An arginine on a strand of the copper(I)-binding protein from Sphingomonas lay at the centre of the site studied here, its charge set among small residues and prolines, with histidines and methionines nearby. The binder was an 89-residue miniprotein. No binding measurements entered this work, and every structure and outcome was computed.

Target sequence: MMKRLVPLALLLVAACSGRSGLDVVSVEDAWVRLPAIAGRPGAGYFTLTGGKAPTRLVAVESTSAARIELHESMGAGGMAGMSGMRPLTQVNVPPGAPVPFRPGGNHAMIFGIKPEVQPGGRMPLSFRFADGSRVEAEAQVIGAGDPAP

Starting binder sequence: EEEEDWEDYYFSSTADKEYVVPIIDFILDMLNNGILPESIPGVEQIEESEVPFTDTDKFKGAEANFKLEEVSEDGDKIYLKVRRRKKKQ

Predicted complex (target, then binder):
Amino acid sequence: MMKRLVPLALLLVAACSGRSGLDVVSVEDAWVRLPAIAGRPGAGYFTLTGGKAPTRLVAVESTSAARIELHESMGAGGMAGMSGMRPLTQVNVPPGAPVPFRPGGNHAMIFGIKPEVQPGGRMPLSFRFADGSRVEAEAQVIGAGDPAP
Amino acid sequence: EEEEDWEDYYFSSTADKEYVVPIIDFILDMLNNGILPESIPGVEQIEESEVPFTDTDKFKGAEANFKLEEVSEDGDKIYLKVRRRKKKQ
């Protein structure tokens, strides 16, 4: 008489459950460069990855900073150079696609960074979306002269 | 231990001082992508003798191919020293 096969079927069911209900944006690779000159803003970078539905990032906030603005940058081919940095009031986040904030591209300008934020530490960032949802991330903090992560 | 394995670049910019950190990151990104120092838009490459590094912020950073070493202000300009490590690999 051969053994029963019932146990294997249960494993397949468990593998399919538990994840189909998540429809949220994720934030990865968050980091902040501290100001080069005391009293000036720092810069923040991260990658958003859309969930099931399109959404918009409308704000980034931190308990360790007074204000955060999102800015567009010209990148390598721009003629405007530094004058080509424009504010962004919202950022479209398509389903399933990465939206990078990286050097030479989009970035966050971070005003009023508190003194307890130090190189090698972390800075909490709260990402607010148009649907009212929030995503929290801990940004790696680097000093003004440090290499990008 | 050889200091000759470093290449120094000096830049000046009449940028709004709020944008210093994004400017640093932009310059480092352009250099990491192989853009020549004299071709970086929005900044002027200058000679070391033109830099007023008498009251400057100097930085100690981790090992890297490119790093910001010094920054200073004079009038409406900012001045930057960026150091490149030459890798022979």
């Amino acid at each position: 008489m051969m053994k029963r096969l019932v146990p294997l079927a249960l494993l397949l069911v468990a593998a399919c459950s538990g994840r189909s209900g998540l429809d949220v944006v994720s934030v990865e690779d968050a980091w902040v460069r501290l100001p080069a000159i005391a009293g000036r803003p720092g810069a923040g970078y991260f990658t958003l990855t859309g969930g099931k539905a399109p959404t918009r990032l409308v704000a980034v906030e931190s308990t360790s900073a007074a204000r955060i603005e999102l800015h567009e940058s010209m990148g390598a081919g721009g003629m405007a150079g530094m004058s080509g940095m424009r504010p962004l009031t919202q950022v479209n986040v398509p389903p399933g696609a990465p939206v990078p904030f990286r050097p030479g591209g989009n970035h966050a300008m971070i005003f009023g960074i508190k003194p307890e934020v130090q190189p090698g530490g972390r800075m909490p960032l709260s990402f607010r979306f148009a649907d009212g949802s929030r995503v929290e991330a801990e940004a790696q903090v680097i000093g003004a002269g440090d290499p990008a992560p | 231990e050889e200091e000759e394995d470093w290449e120094d670049y000096y830049f000046s910019s009449t940028a709004d001082k709020e944008y210093v950190v994004p400017i640093i990151d932009f310059i480092l990104d352009m250099l990491n992508n192989g853009i020549l120092p004299e071709s970086i838009p929005g900044v002027e490459q200058i000679e070391e003798s033109e830099v007023p590094f008498t009251d400057t912020d100097k930085f100690k950073g981790a090992e890297a191919n490119f790093k910001l070493e010094e920054v200073s202000e004079d009038g409406d300009k900012i001045y930057l020293k960026v150091r490149r490590r030459k890798k022979k690999q």

That arginine, Arg33, initially formed a salt bridge with Asp25 on the binder's first helix, which also hydrogen-bonded to the target's Tyr45. The binder's Val21 and Pro22 sat against the same face, its loop around Phe59 covered the target's C-terminal stretch, and its Glu73 paired with the target's Arg40. Each round made one binder mutation in the current lead, the best design to that point.

The first round introduced F26Y on the helix, and the design came out far ahead in the prediction, becoming the current lead. Tyrosine rested on the target's Gly104, as phenylalanine had. Elsewhere, the binder's Lys17 gained a backbone hydrogen bond to the target's Arg40, its Tyr19 bonded to the backbone of Met85, and its Val20 reached Ile37. The added hydroxyl may have helped seat the helix and preceding loop.

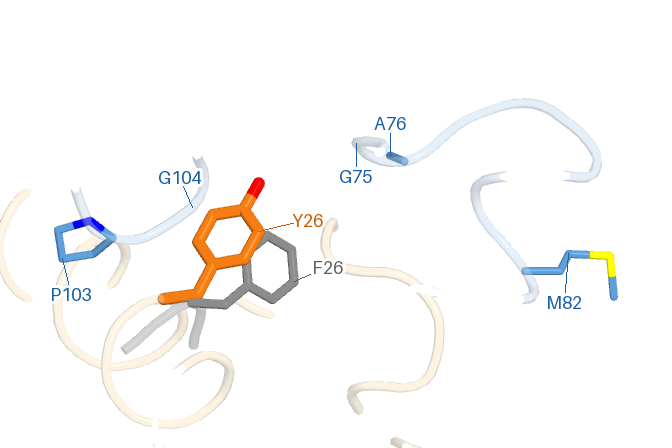
F26Y, with the old side chain in gray, the new one in orange and target residues, including Pro103 and Gly104, in blue. The close-ups each come from a single predicted structure, whose polar contacts are dashed; the discussion ignores those that don't recur across predictions.

With F59L, the modelled interface improved, and this variant took over as the current lead. Leucine kept the loop against the target's Ala144 and Gly145 but gave up Ala36. The new Lys17 and Val20 contacts disappeared, as did that of the binder's Pro22 with Met85. These losses do not explain the gain, although a smaller hydrophobic group may suit this surface better.

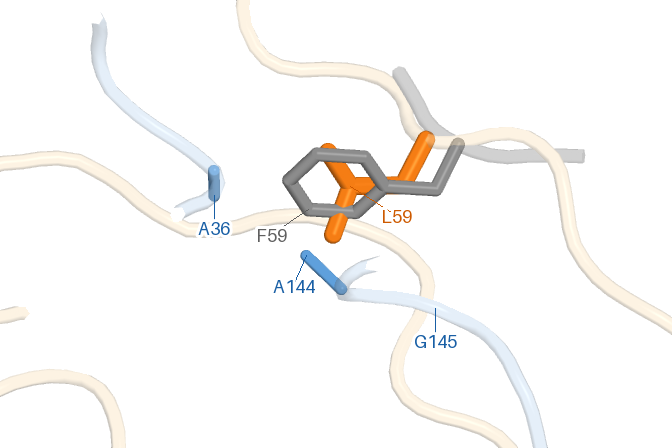
F59L beside the target's Ala36, Ala144 and Gly145.

E63S, in the same loop, fell far behind in the prediction and was dropped. Both side chains only grazed the target's Pro147, but the binder's Leu59 lost its hold on Ala144 and Gly145. This suggested an indirect effect on the loop's shape.

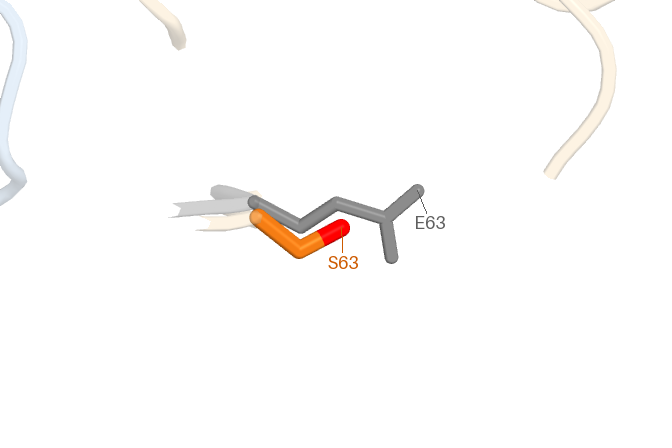
E63S, with no target residue near enough to be drawn.

Y19F left the prediction essentially level, so tyrosine stayed. Either ring, on the loop before the helix, lay against the target's His71, Met85 and Met109, while neighbouring contacts were modestly rearranged. The ring therefore seemed to matter more than its hydroxyl.

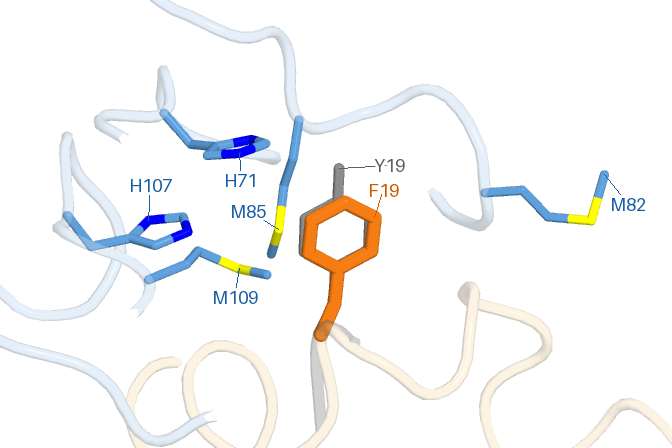
Y19F among the target's His71, Met85 and Met109.

When V21L was tried, the modelled interface deteriorated sharply. Valine had nestled on the helix against the target's Arg33, Pro35, Gly42 and Ala43. Leucine kept these and added Ala36, but the binder's Glu18 left Pro41 and its Pro22 left Met109. The longer side chain probably wedged its neighbours away, and valine was retained.

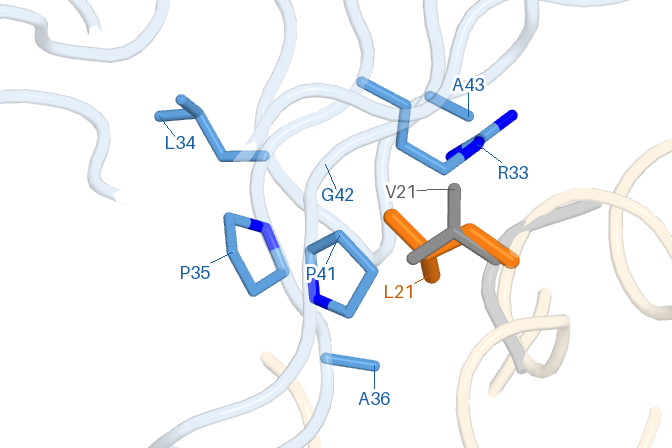
V21L with the target's Arg33, Pro35, Ala36, Gly42 and Ala43.

The next mutation, Y26N, came out behind in the prediction. In the current lead, the tyrosine touched the target's Met79 as well as Gly104, whereas asparagine reached only the glycine. Polarity alone was apparently no substitute for a ring that could extend to the methionine.

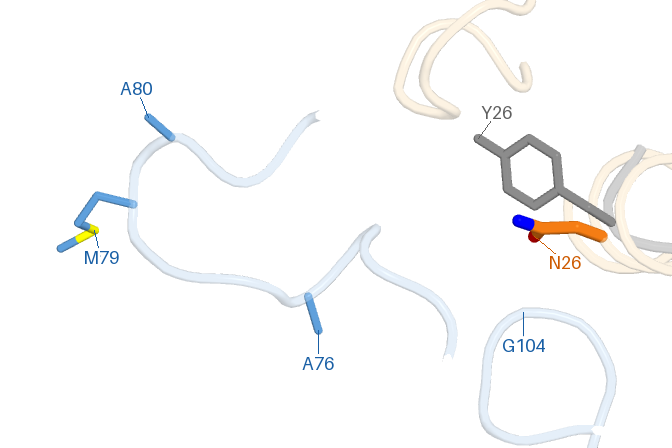
Y26N near the target's Met79 and Gly104.

E18F put the design far behind in the prediction. Phenylalanine met the same target residues as glutamate, Pro41 and Phe111, so the contacts offered no explanation. Placing a bulky, uncharged ring in this loop, near the target's positive Arg40, may have been the cost.

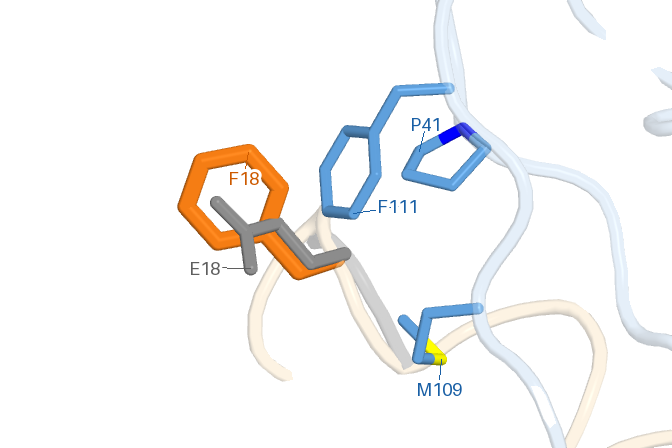
E18F alongside the target's Pro41, Met109 and Phe111.

After K67N, on the binder's second strand, the modelled interface deteriorated. Lysine had brushed the target's Gly145, and asparagine brushed Ala144 instead. The binder also shifted, separating its Glu18 from Phe111 and breaking the backbone hydrogen bond from its Ala62 to the target's Asp146. The lysine may thus have helped to position the binder.

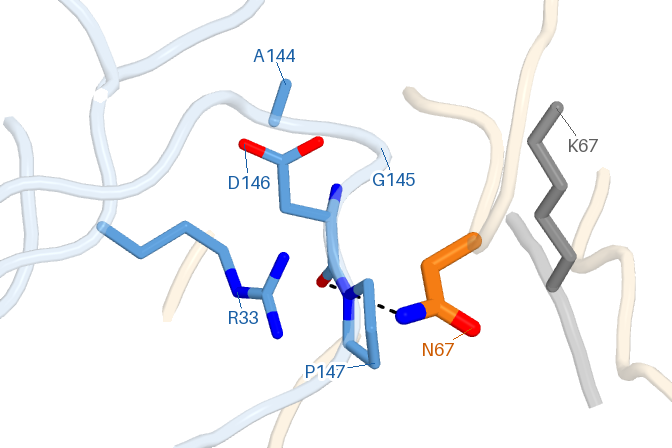
K67N near the target's stretch from Ala144 to Pro147.

P22F came out far behind in the prediction. Proline had fitted against the target's Ala43, His107 and Met109, but with phenylalanine the binder could not be placed reliably. New contacts were therefore unknown, though the ring plausibly lacked room.

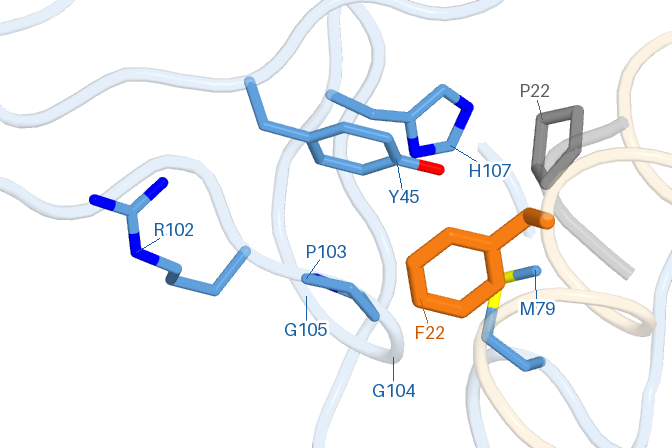
P22F laid onto the earlier design's pose, near the target's Tyr45, Met79 and His107.

P22G, at the same position, also left the design far behind, again with no dependable binding arrangement. Glycine removes both proline's nonpolar ring and its backbone rigidity. Taken together, these variants suggested that the start of the helix needed a compact, stiff residue, and proline remained.

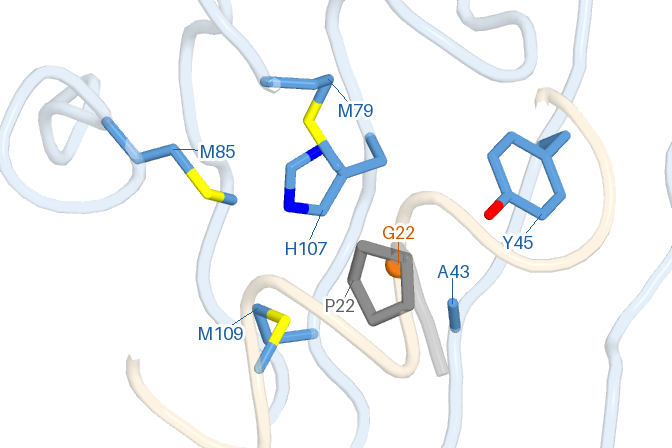
P22G laid onto the earlier design's pose, near the target's Ala43, His107 and Met109.

Under K17F, the modelled interface deteriorated greatly. Both loop residues leaned on the target's Arg40, and removing a like charge beside it might have been expected to help. The contacts did not account for the result, although lysine may better suit an exposed loop.

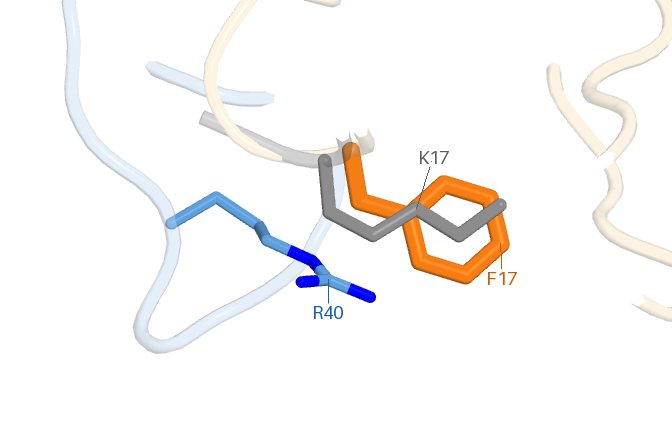
K17F next to the target's Arg40.

I24H finished behind the current lead in the prediction. Histidine, like isoleucine, lay against the target's Arg33, while the binder's Pro22 regained Met85 and its Glu18 lost Phe111. An aliphatic group on the helix was perhaps the better partner for the arginine's hydrocarbon stem.

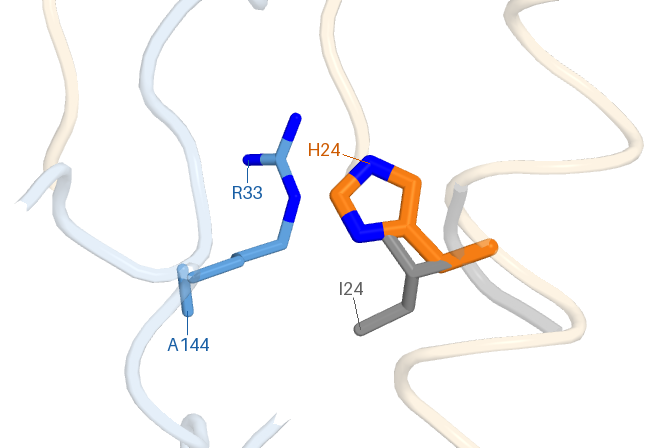
I24H with the target's Arg33 and Ala144.

Next came E63H, with which the modelled interface deteriorated. Glutamate's marginal touch on the target's Pro147 gave way to no consistent contact. So small a loss explained little, but as with serine, the result hinted that glutamate supported the binder's own loop.

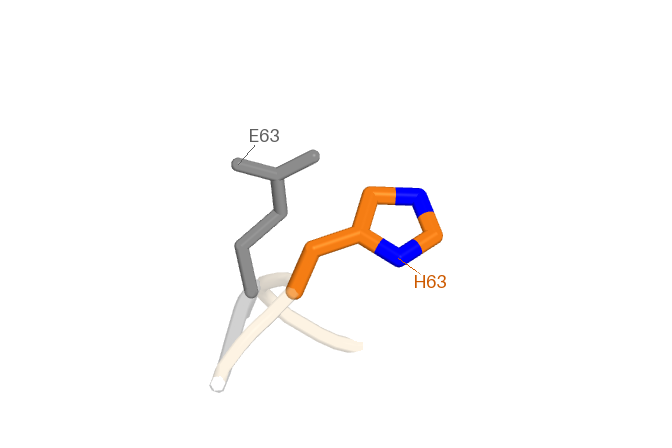
E63H, where no target residue lay close enough to be shown.

The V21W variant ended far behind in the prediction. Valine's fit against the target's Arg33, Pro35, Gly42 and Ala43 was replaced by an uncertain placement of the whole binder. As with leucine, the likely cause was too much bulk for a shallow recess.

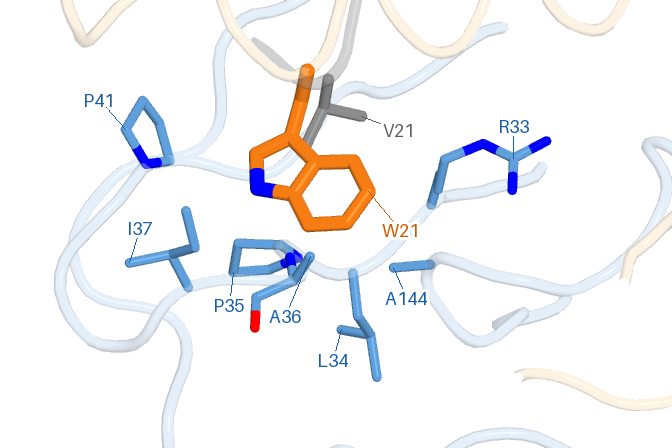
V21W laid onto the earlier design's pose, with the target's Arg33, Pro35, Ala36 and Pro41.

L28Y, further along the helix, made the modelled interface deteriorate markedly. Leucine had scarcely reached the target's Arg33, whereas tyrosine pressed against it. The added contact brought no benefit, possibly because the ring crowded the arginine or disturbed the binder's own packing.

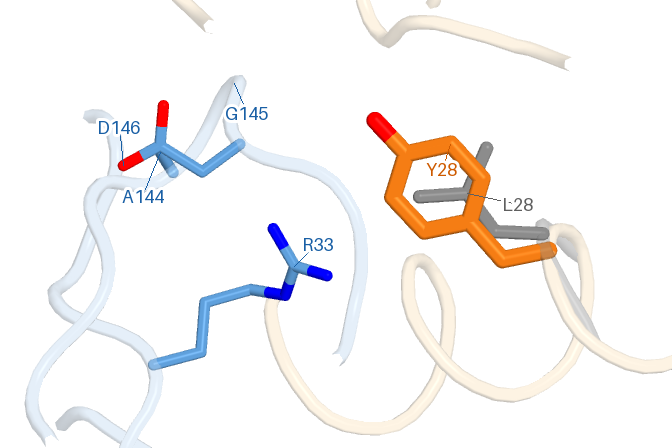
L28Y beside the target's Arg33, Ala144 and Asp146.

With E18D, the design came out ahead in the prediction and became the current lead. Aspartate kept the contact with the target's Pro41, relinquished Phe111 and formed a salt bridge with Arg40. The shorter side chain probably held the charge where the arginine could use it, an interaction unavailable to phenylalanine.

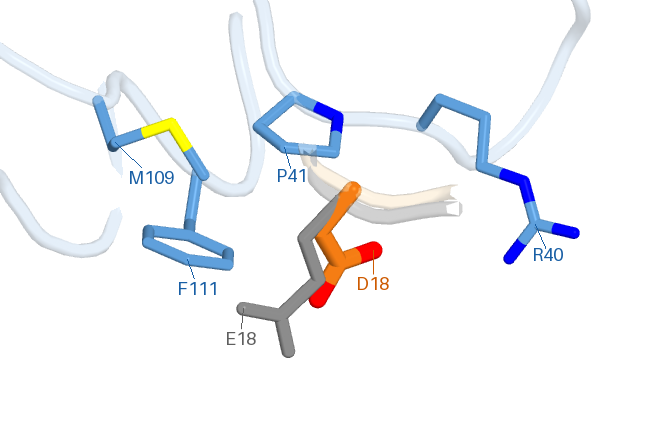
E18D with the target's Arg40, Pro41 and Phe111.

L59S sent the design far behind in the prediction and was not kept. Leucine had covered the target's Ala144 and Gly145, but serine only skimmed the glycine. The binder's Ala62 lost its hydrogen bond to Asp146, its Ile24 left Arg33, and its Val71 left Ala36. Position 59 appeared to be a hydrophobic anchor that leucine filled better than phenylalanine and serine could not fill.

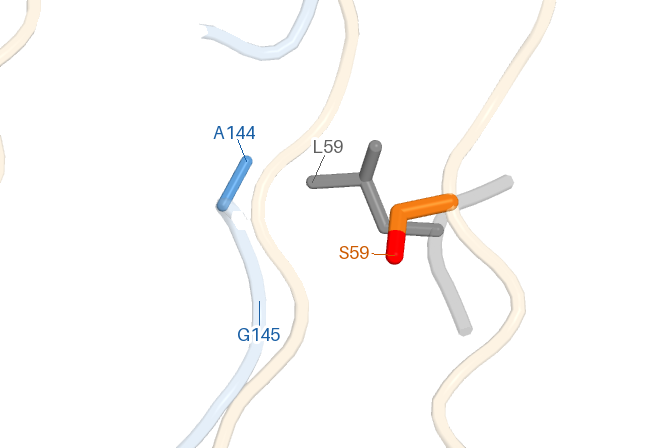
L59S facing the target's Ala144 and Gly145.

The best design overall combined F26Y, F59L and E18D. It came out far ahead of the starting design in the prediction, with a confidently modelled interface. In that model, the binder's Tyr26 hydrogen-bonded to the backbone of the target's Gly77, a possible reason for its advantage over phenylalanine, and Tyr19 bonded to the target's His71.

Final binder sequence: EEEEDWEDYYFSSTADKDYVVPIIDYILDMLNNGILPESIPGVEQIEESEVPFTDTDKLKGAEANFKLEEVSEDGDKIYLKVRRRKKKQ

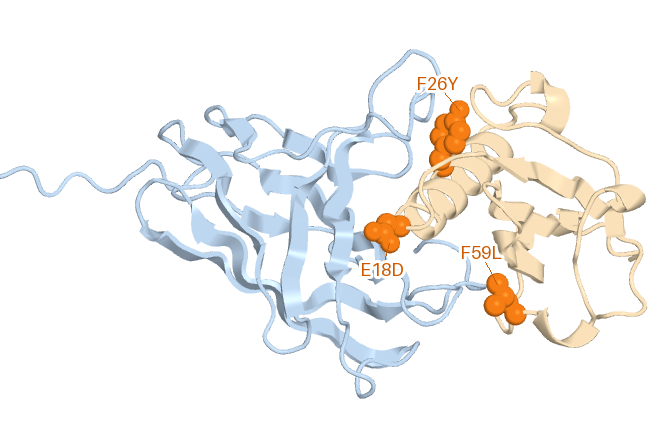
The final complex, with the target in pale blue, the binder in pale orange and the side chains that differ from the start as orange spheres.

For this target, the predictions favored a closely fitted helix with compact Val21 and Pro22 against the surface around the target's Ala43, and aliphatic Ile24 beside Arg33. They favored an aromatic ring at binder position 19 over the target's His71, Met85 and Met109, tyrosine at 26 toward Met79 and Gly104, and leucine at 59 over Ala144 and Gly145. Acidic residues met the target's arginines: Asp18 was preferred near Arg40, while Asp25 and Glu73 formed salt bridges with Arg33 and Arg40 respectively, though neither was varied. The predictions disfavored larger side chains at binder positions 21, 22 and 28, glycine at 22, phenylalanine at 17 or 18, and small polar residues at 26 or 59. They also favored leaving Glu63 and Lys67 in place, however little those residues touched the target.